Editing a nanobody against a ketopantoate reductase C-terminal domain-containing protein

The site on this Sphingomonas protein, a ketopantoate reductase C-terminal domain-containing protein, posed a problem of mixed chemistry. Its largely helical surface set greasy side chains among acidic and basic ones, so a binder had to cover nonpolar patches without leaving nearby charges short of water or hydrogen-bond partners. All structures and binding outcomes here were computed, and none has been measured.

Target sequence: MQQDGMLKARAELCERIDGLRAAIANGPIAGLCDKASDVRHLAQRYQLRPVADLAWKLEGRLARGERGPSVIDMLSLMREASENGRAAPHAASPSVAAASARVM

Starting nanobody: QVQLVESGGGLVQAGGSLTLSCVASGRTLSSYTVGWFRQAPGKEREFVAAIRRGGGSTNYADSVKGRFTISRDDAKNTVYLQMNSLKPEETAVYYCAATPISLSSFYEELFQYWGQGTQVTVSS

In silico complex, binder last:
């Protein structure tokens, strides 16, 4: 049951990310930010922290009107992490130095 | 999962050369875009160079173009950064990082895996 919910959540995340990608060129900023926020909340619910972290950073870039290559790269990474993200958020947290190096 | 270990750092005189190595374990680096970043004391970490997955193209920060060369040796699962004509302001901890996608921009948040870093000190 929990495994079925996680598989469904990953599929839904990929579907929402694909929809956000399709909307990037012409979607209104508020709609893009809402879609990114939905991805973040769903990822948080299922403890897919790498996806949630990327979605949060993406919201910030979209709110500033960014739609260029960096946004597209973030969406690609979010999709990869949603489909294949195996690192547990807590176990994947690096030392303080490595955490500083990632710049939140 | 991939684990990255940097080596080759040390003390060098200005104008000198060093070669850094990034050895991976767990998975082959040929499937990853690999980048080098550096962080000087009190500064934000900055992009230095990257080599895209699959024998892909390279990119360099403007400040190192012509002096630094990134390369990969897939047989050794290793990426190298050759640093020539080093300047004192290039004193920093150098980090190797990897991401499973091909990138057109090289922001640090796009890299999923990071080494612990190797110190490079360039004396005047």
């Amino acid at each position: 049951m929990q495994q079925d919910g996680m598989l469904k959540a990953r599929a839904e995340l990929c579907e929402r990310i694909d929809g956000l990608r399709a909307a990037i060129a012409n979607g209104p900023i508020a709609g893009l930010c809402d879609k990114a926020s939905d991805v973040r909340h769903l990822a948080q619910r299922y403890q897919l922290r790498p996806v949630a972290d990327l979605a949060w950073k993406l919201e910030g870039r979209l709110a500033r009107g960014e739609r260029g290559p960096s946004v597209i790269d973030m969406l690609s990474l979010m999709r990869e992490a949603s489909e294949n993200g195996r690192a547990a958020p807590h176990a994947a947290s690096p030392s303080v130095a490595a955490a500083s190096a990632r710049v939140m | 999962q991939v684990q990255l270990v940097e080596s080759g750092g040390g003390l060098v005189q200005a104008g000198g050369s060093l070669t850094l190595s990034c050895v991976a374990s767990g998975r082959t680096l040929s499937s990853y875009t690999v980048g080098w970043f550096r962080q000087a004391p009190g500064k934000e970490r900055e992009f230095v160079a990257a080599i895209r997955r699959g024998g892909g193209s390279t990119n360099y920060a403007d400040s190192v173009k012509g002096r630094f060369t990134i390369s990969r040796d897939d047989a050794k699962n290793t990426v190298y950064l050759q640093m020539n004509s080093l300047k004192p302001e290039e004193t920093a901890v150098y980090y190797c990082a990897a991401t499973p996608i091909s990138l057109s921009s090289f922001y640090e948040e796009l890299f999923q895996y990071w080494g612990q870093g190797t110190q490079v000190t360039v004396s005047s």

Residues are numbered sequentially along each chain, with no antibody numbering scheme. The starting nanobody, which served as the first lead, met the target through its CDR3 loop, and every edit fell in that loop.

Trial 1. L110Y replaced a binder leucine that lay against the target's Asp73 and Met74. The edit left a weaker predicted binder. The variant could not be placed reliably on the target, so its contacts were unknown. A rigid, hydroxyl-bearing ring may have been a poor fit for the space the leucine occupied.

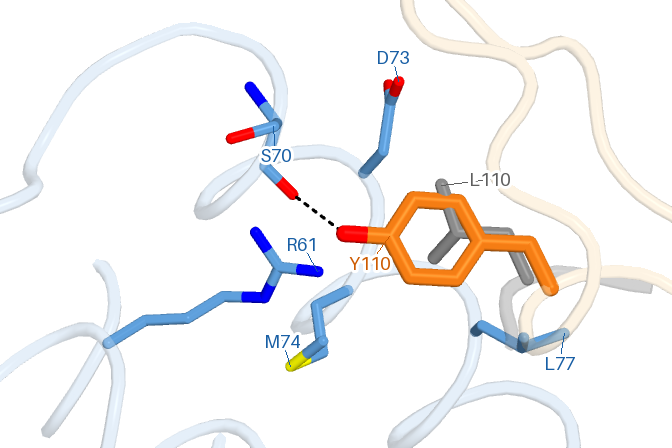
L110Y beside the target's Asp73, Met74 and Leu77, with the old side chain in gray, the new one in orange and target residues in blue. Dashes in these pictures mark polar contacts in a single prediction; some don't hold up in repeat predictions, and the text doesn't count them.

Trial 2. P100K exchanged a proline that rested on the target's Leu77 and Glu80. It seemed that this lowered the predicted affinity, and no dependable binding mode emerged. Lysine might in principle have paired with Glu80, but proline restrains the backbone, and losing that restraint may have loosened the loop.

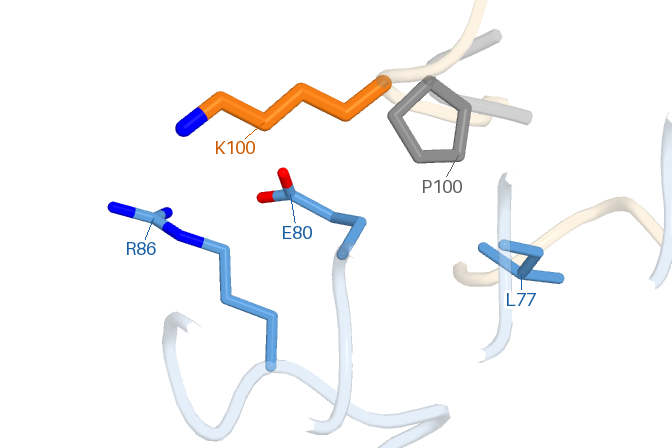
P100K with the target's Leu77, Glu80 and Arg86.

Trial 3. S105T added a methyl group to a serine that touched the target's Ser70 and hydrogen-bonded to Asp73 through both backbone and side chain. Predicted binding moved upward, and the variant became the current lead. In a shifted pose, Thr105 kept those interactions and also reached the target's Pro69. The methyl probably supplied nonpolar contact while the hydroxyl went on serving the aspartate.

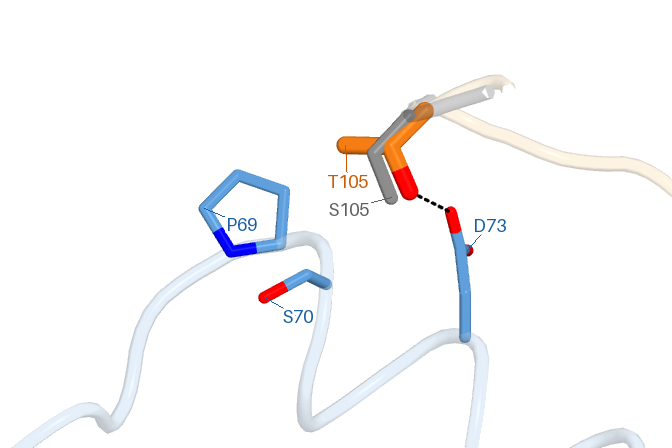
S105T with the target's Pro69, Ser70 and Asp73.

Trial 4. S104N altered the neighboring serine, which in the current lead bonded to the target's Asp73 through its backbone. The result was an about equally good binder in the prediction, and the edit was not kept. Asn104 retained that bond, added a side-chain one, and lay against Pro69 and Asp73. The extra contacts brought no evident gain, perhaps because removing water from an amide costs about as much as they returned.

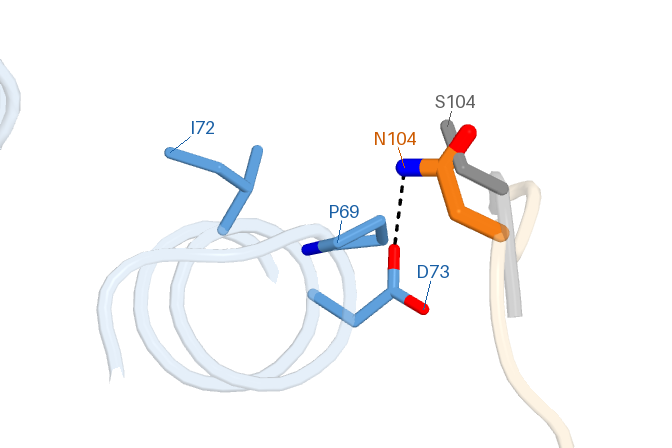
S104N with the target's Pro69, Ile72 and Asp73.

Trial 5. Y107F removed the hydroxyl from a tyrosine that contacted the target's Ser70. Modelled affinity came out higher, and the edit joined Thr105 in the current lead. The pose shifted, with Phe107 now lying against Arg61 and Met74 as well as Ser70. Without a hydroxyl to solvate, the ring could presumably settle more easily against the methionine and the arginine's long side chain.

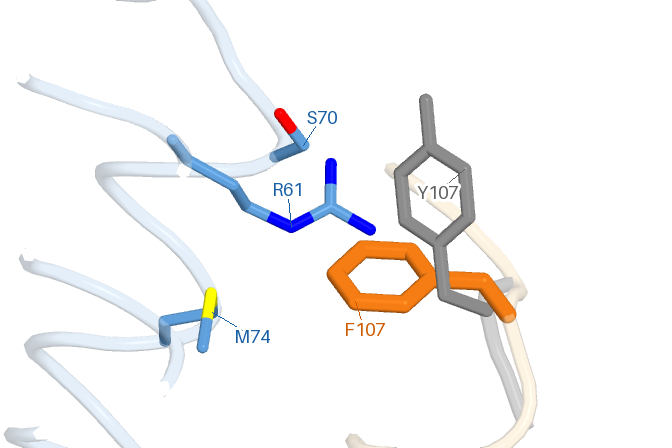
Y107F with the target's Arg61, Ser70 and Met74, the old binder laid onto the new pose.

Trial 6. I101D put a carboxylate in place of an isoleucine that covered the target's Ser76, Leu77 and Glu80. Predicted binding fell sharply, and the variant had no trustworthy placement. The likely cost was twofold: nonpolar contact with Leu77 was given up, and a negative charge was brought near Glu80 and Asp73.

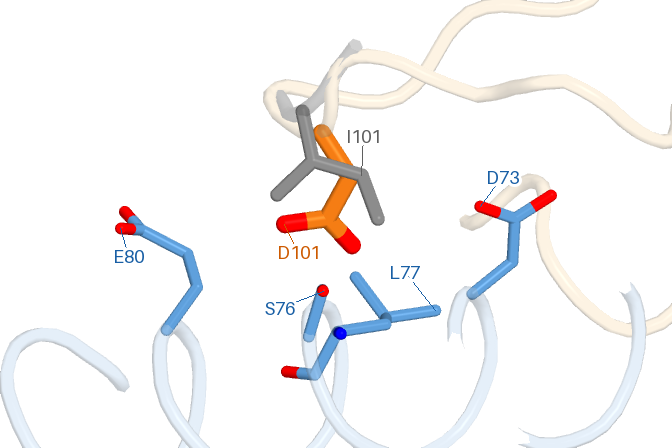
I101D with the target's Asp73, Ser76, Leu77 and Glu80, the variant laid onto the earlier design's pose.

Trial 7. T105S restored the original serine, removing the methyl from a threonine that touched the target's Pro69 and Ser70 and bonded to Asp73. This left a much weaker predicted binder, so threonine stayed. The pose shifted, and Ser105 kept its hydrogen bonds and the Ser70 contact but lost Pro69. That mirrored trial 3 and again pointed to the methyl, although one small contact hardly explained so large a drop.

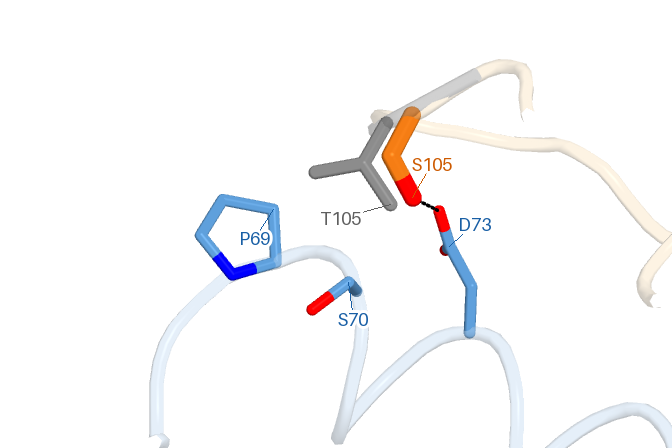
T105S with the target's Pro69, Ser70 and Asp73.

Trial 8. Q112F placed an aromatic ring where a glutamine had touched the target's Leu77. It appeared to raise the computed affinity, and the variant became the current lead. In the shifted pose, Phe112 lay among Pro50, Leu54, Leu77, Ala81 and Arg86. The binder's Pro100 also gained contact with Arg86, and its Gln116 with the target's Pro94. The ring probably covered a mostly hydrophobic patch that the polar glutamine had left underused.

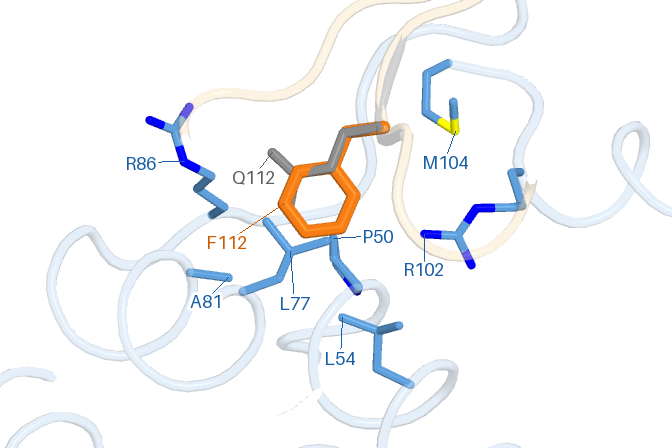
Q112F with target residues including Pro50, Leu54, Leu77, Ala81 and Arg86, the old binder laid onto the new pose.

Trial 9. L110I substituted an isomer for the leucine, which by now contacted the target's Asp73, Met74 and Leu77. The direction of predicted binding was steeply downward, and the complex could not be modelled with assurance. Isoleucine is similarly greasy but branches closer to the backbone. Together with the tyrosine result, this suggested that the position depended on shape as well as hydrophobicity.

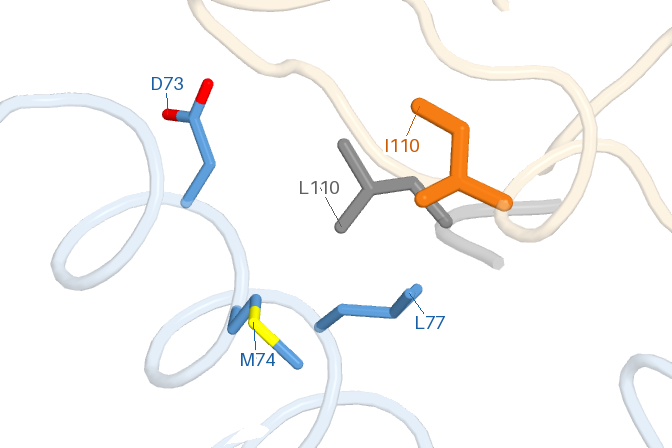
L110I with the target's Asp73, Met74 and Leu77.

Trial 10. I101L and L110K were made together, replacing the isoleucine over the target's Ser76, Leu77 and Glu80 and the leucine over Asp73, Met74 and Leu77. The pair left a far weaker predicted binder with no reliable pose. A lysine charge beside Met74 and Leu77 could have been costly even with Asp73 nearby, but its effect could not be separated from the reshaping at position 101.

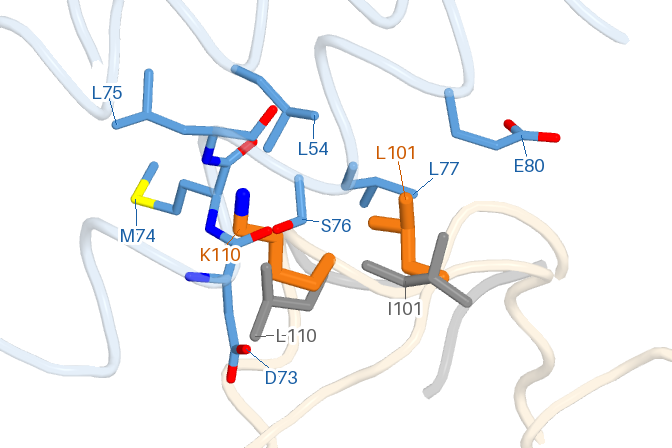
I101L and L110K with target residues including Asp73, Met74, Ser76, Leu77 and Glu80, the variant laid onto the earlier design's pose.

Trial 11. I101T and L110N put smaller, polar side chains at the same two positions, both of which touched the target's Leu77. Expected affinity was much lower, and the binding mode was uncertain. Threonine preserved isoleucine's branching, but both edits withdrew nonpolar surface from this helix, a plausible cause of the loss. This trial alone could not apportion it.

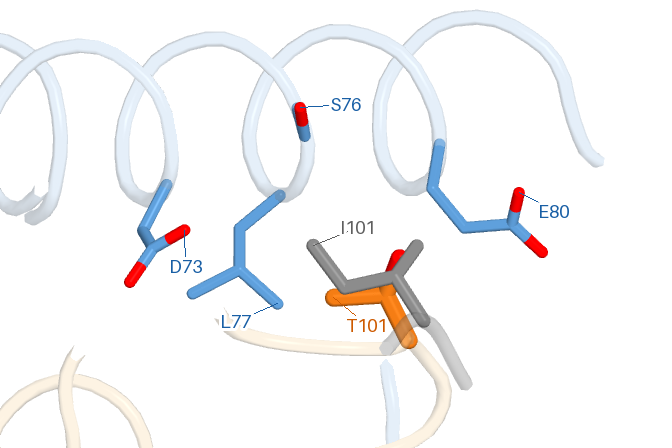
I101T, one of the two edits, with the target's Asp73, Ser76, Leu77 and Glu80.

Trial 12. S104H introduced an imidazole at a serine that now bonded to the target's Asp73 through both backbone and side chain. Predicted binding showed no clear movement, and the current lead kept its serine. His104 preserved both bonds and also leaned on Asp73, while the pose shifted and the binder's Gln116 lost contact with Pro94. As with asparagine, the position seemed to accept a larger hydrogen-bond donor without profiting from it.

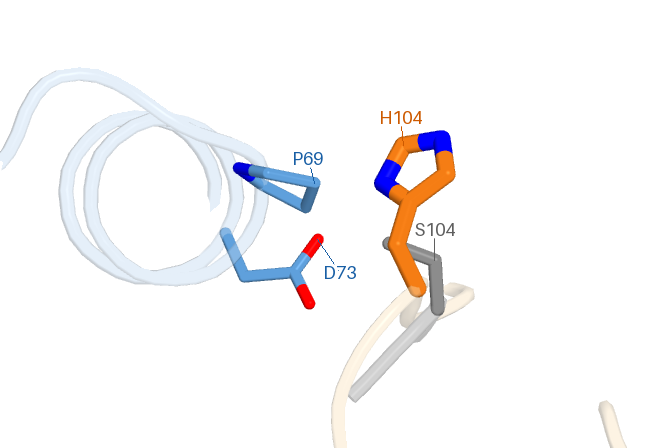
S104H with the target's Pro69 and Asp73.

Trial 13. S104T and Y113W came together. The serine had been bonded to the target's Asp73, while the tyrosine had hydrogen-bonded to Arg86 and touched Pro89. The pair made a stronger predicted binder, and both edits entered the current lead. Thr104 kept the Asp73 bonds, and Trp113 lay against Arg86 without the tyrosine's hydrogen bond or Pro89 contact. The pose shifted, and the binder's Gln116 came away from Pro94. An indole suits an arginine's flat cationic group, and threonine may have steadied the loop, but neither edit was tried alone and the contacts did not settle the cause.

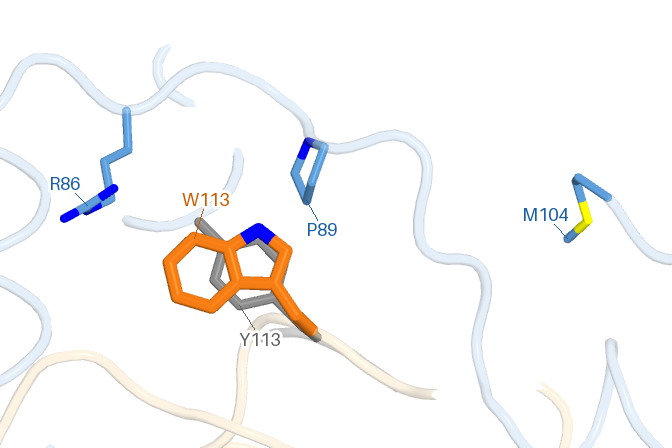
Y113W, one of the two edits, with the target's Arg86, Pro89 and Met104.

Trial 14. L103I moved the branch point of a leucine that rested against the target's Asp73. It seemed to leave modelled affinity lower, and leucine was retained. Ile103 still touched Asp73 in a shifted pose, so the contacts offered no explanation. Branching nearer the backbone may have disturbed the adjoining threonines that held the aspartate.

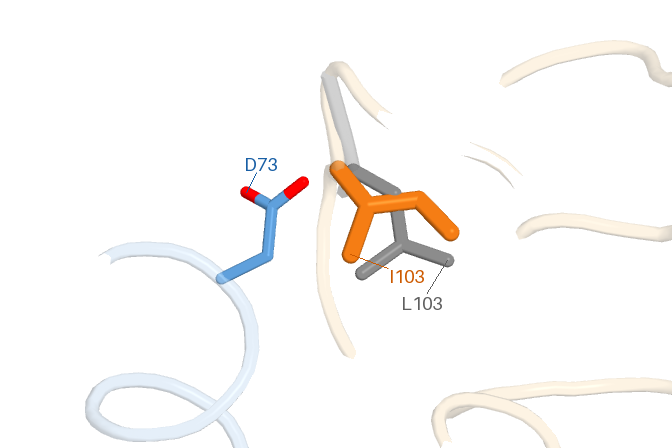
L103I with the target's Asp73.

Trial 15. L110N, this time alone, replaced the leucine over the target's Asp73, Met74 and Leu77 with an amide of similar outline. Predicted binding dropped a long way, and no credible pose was found. This edit could therefore have sufficed for the loss in trial 11, though the lead had since changed. Taken with isoleucine and tyrosine, it implied a need for both leucine's shape and its nonpolar character.

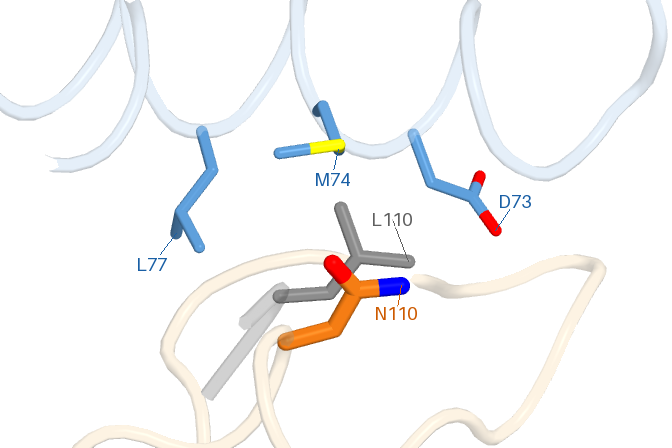
L110N with the target's Asp73, Met74 and Leu77.

Trial 16. I101F and F107L enlarged the side chain over the target's Ser76, Leu77 and Glu80 and shrank the one against Arg61, Ser70 and Met74. The outcome was a much poorer predicted binder whose placement was unresolved. Crowding at 101, loss of the flat ring at 107, or both could have been responsible.

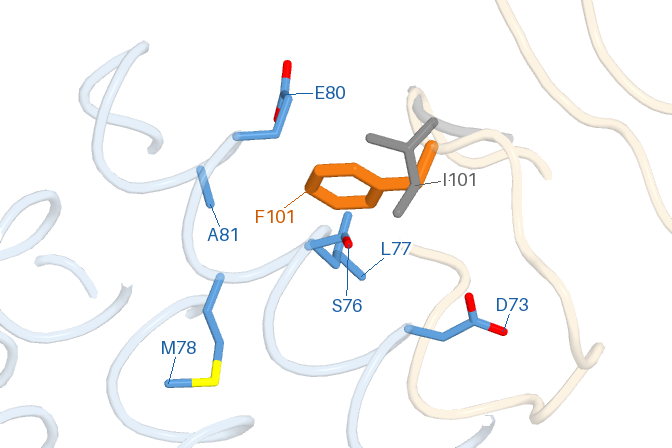
I101F, one of the two edits, with target residues including Ser76, Leu77 and Glu80, the variant laid onto the earlier design's pose.

Trial 17. T99V and I101L changed a threonine that only grazed the target's Leu77 and the isoleucine over Ser76, Leu77 and Glu80. Computed affinity was far lower, again without a dependable pose. I101L had also been present in trial 10, which cast suspicion on it, but it was never tried alone. Losing the hydroxyl at 99 might also have upset the loop.

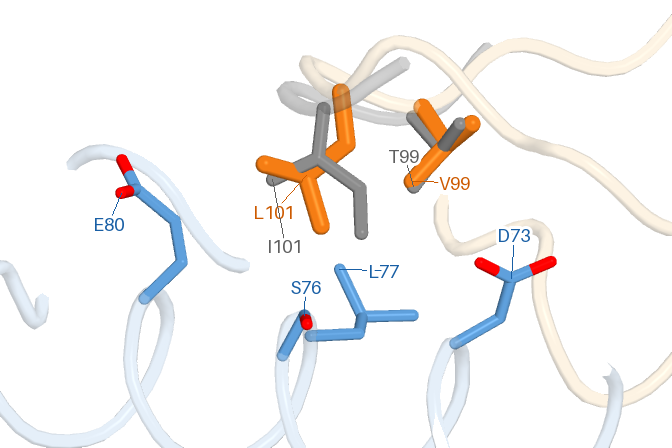
I101L and T99V with the target's Asp73, Ser76, Leu77 and Glu80.

The best design overall was the lead from trial 13, carrying S104T, S105T, Y107F, Q112F and Y113W. It was predicted to bind far better than the starting nanobody, and its interface was modelled with confidence.

Final nanobody: QVQLVESGGGLVQAGGSLTLSCVASGRTLSSYTVGWFRQAPGKEREFVAAIRRGGGSTNYADSVKGRFTISRDDAKNTVYLQMNSLKPEETAVYYCAATPISLTTFFEELFFWWGQGTQVTVSS

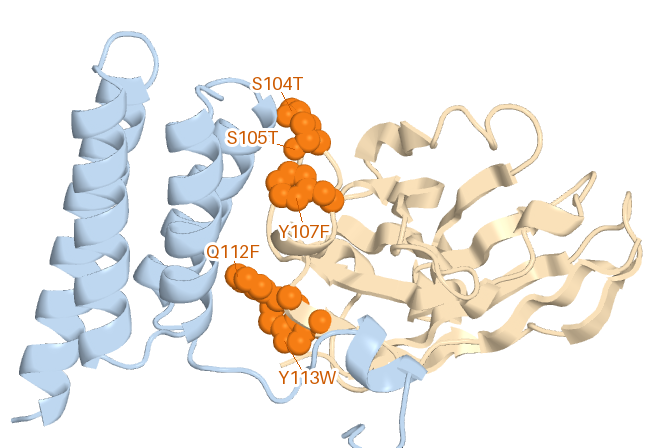
The whole final complex, with the target in pale blue, the binder in pale orange and the side chains that differ from the start as orange spheres.

The predictions favored a CDR3 that held the target's Asp73 with hydrogen bonds and covered the surrounding surface with well-fitted nonpolar groups. Binder positions 104 and 105 supplied those bonds. Position 104 tolerated several polar donors, whereas 105 did better with threonine, which also reached the target's Pro69. Phenylalanine was favored at 107, against the target's Arg61 and Met74, and at 112, on the patch around Pro50, Leu54, Leu77 and Ala81. Trp113 against the target's Arg86 was supported only in combination with Thr104. The binder's Glu109, never edited, formed a salt bridge with Arg61 at the start and with Lys57 at the end.

The predictions also favored keeping the binder's Pro100, Ile101, Leu103 and Leu110, although most of the evidence at 101 came from paired edits. The changes to avoid were charged or polar replacements for the nonpolar side chains over the target's Met74 and Leu77, extra bulk at 110, and even the seemingly mild exchange of leucine for isoleucine at 103 or 110.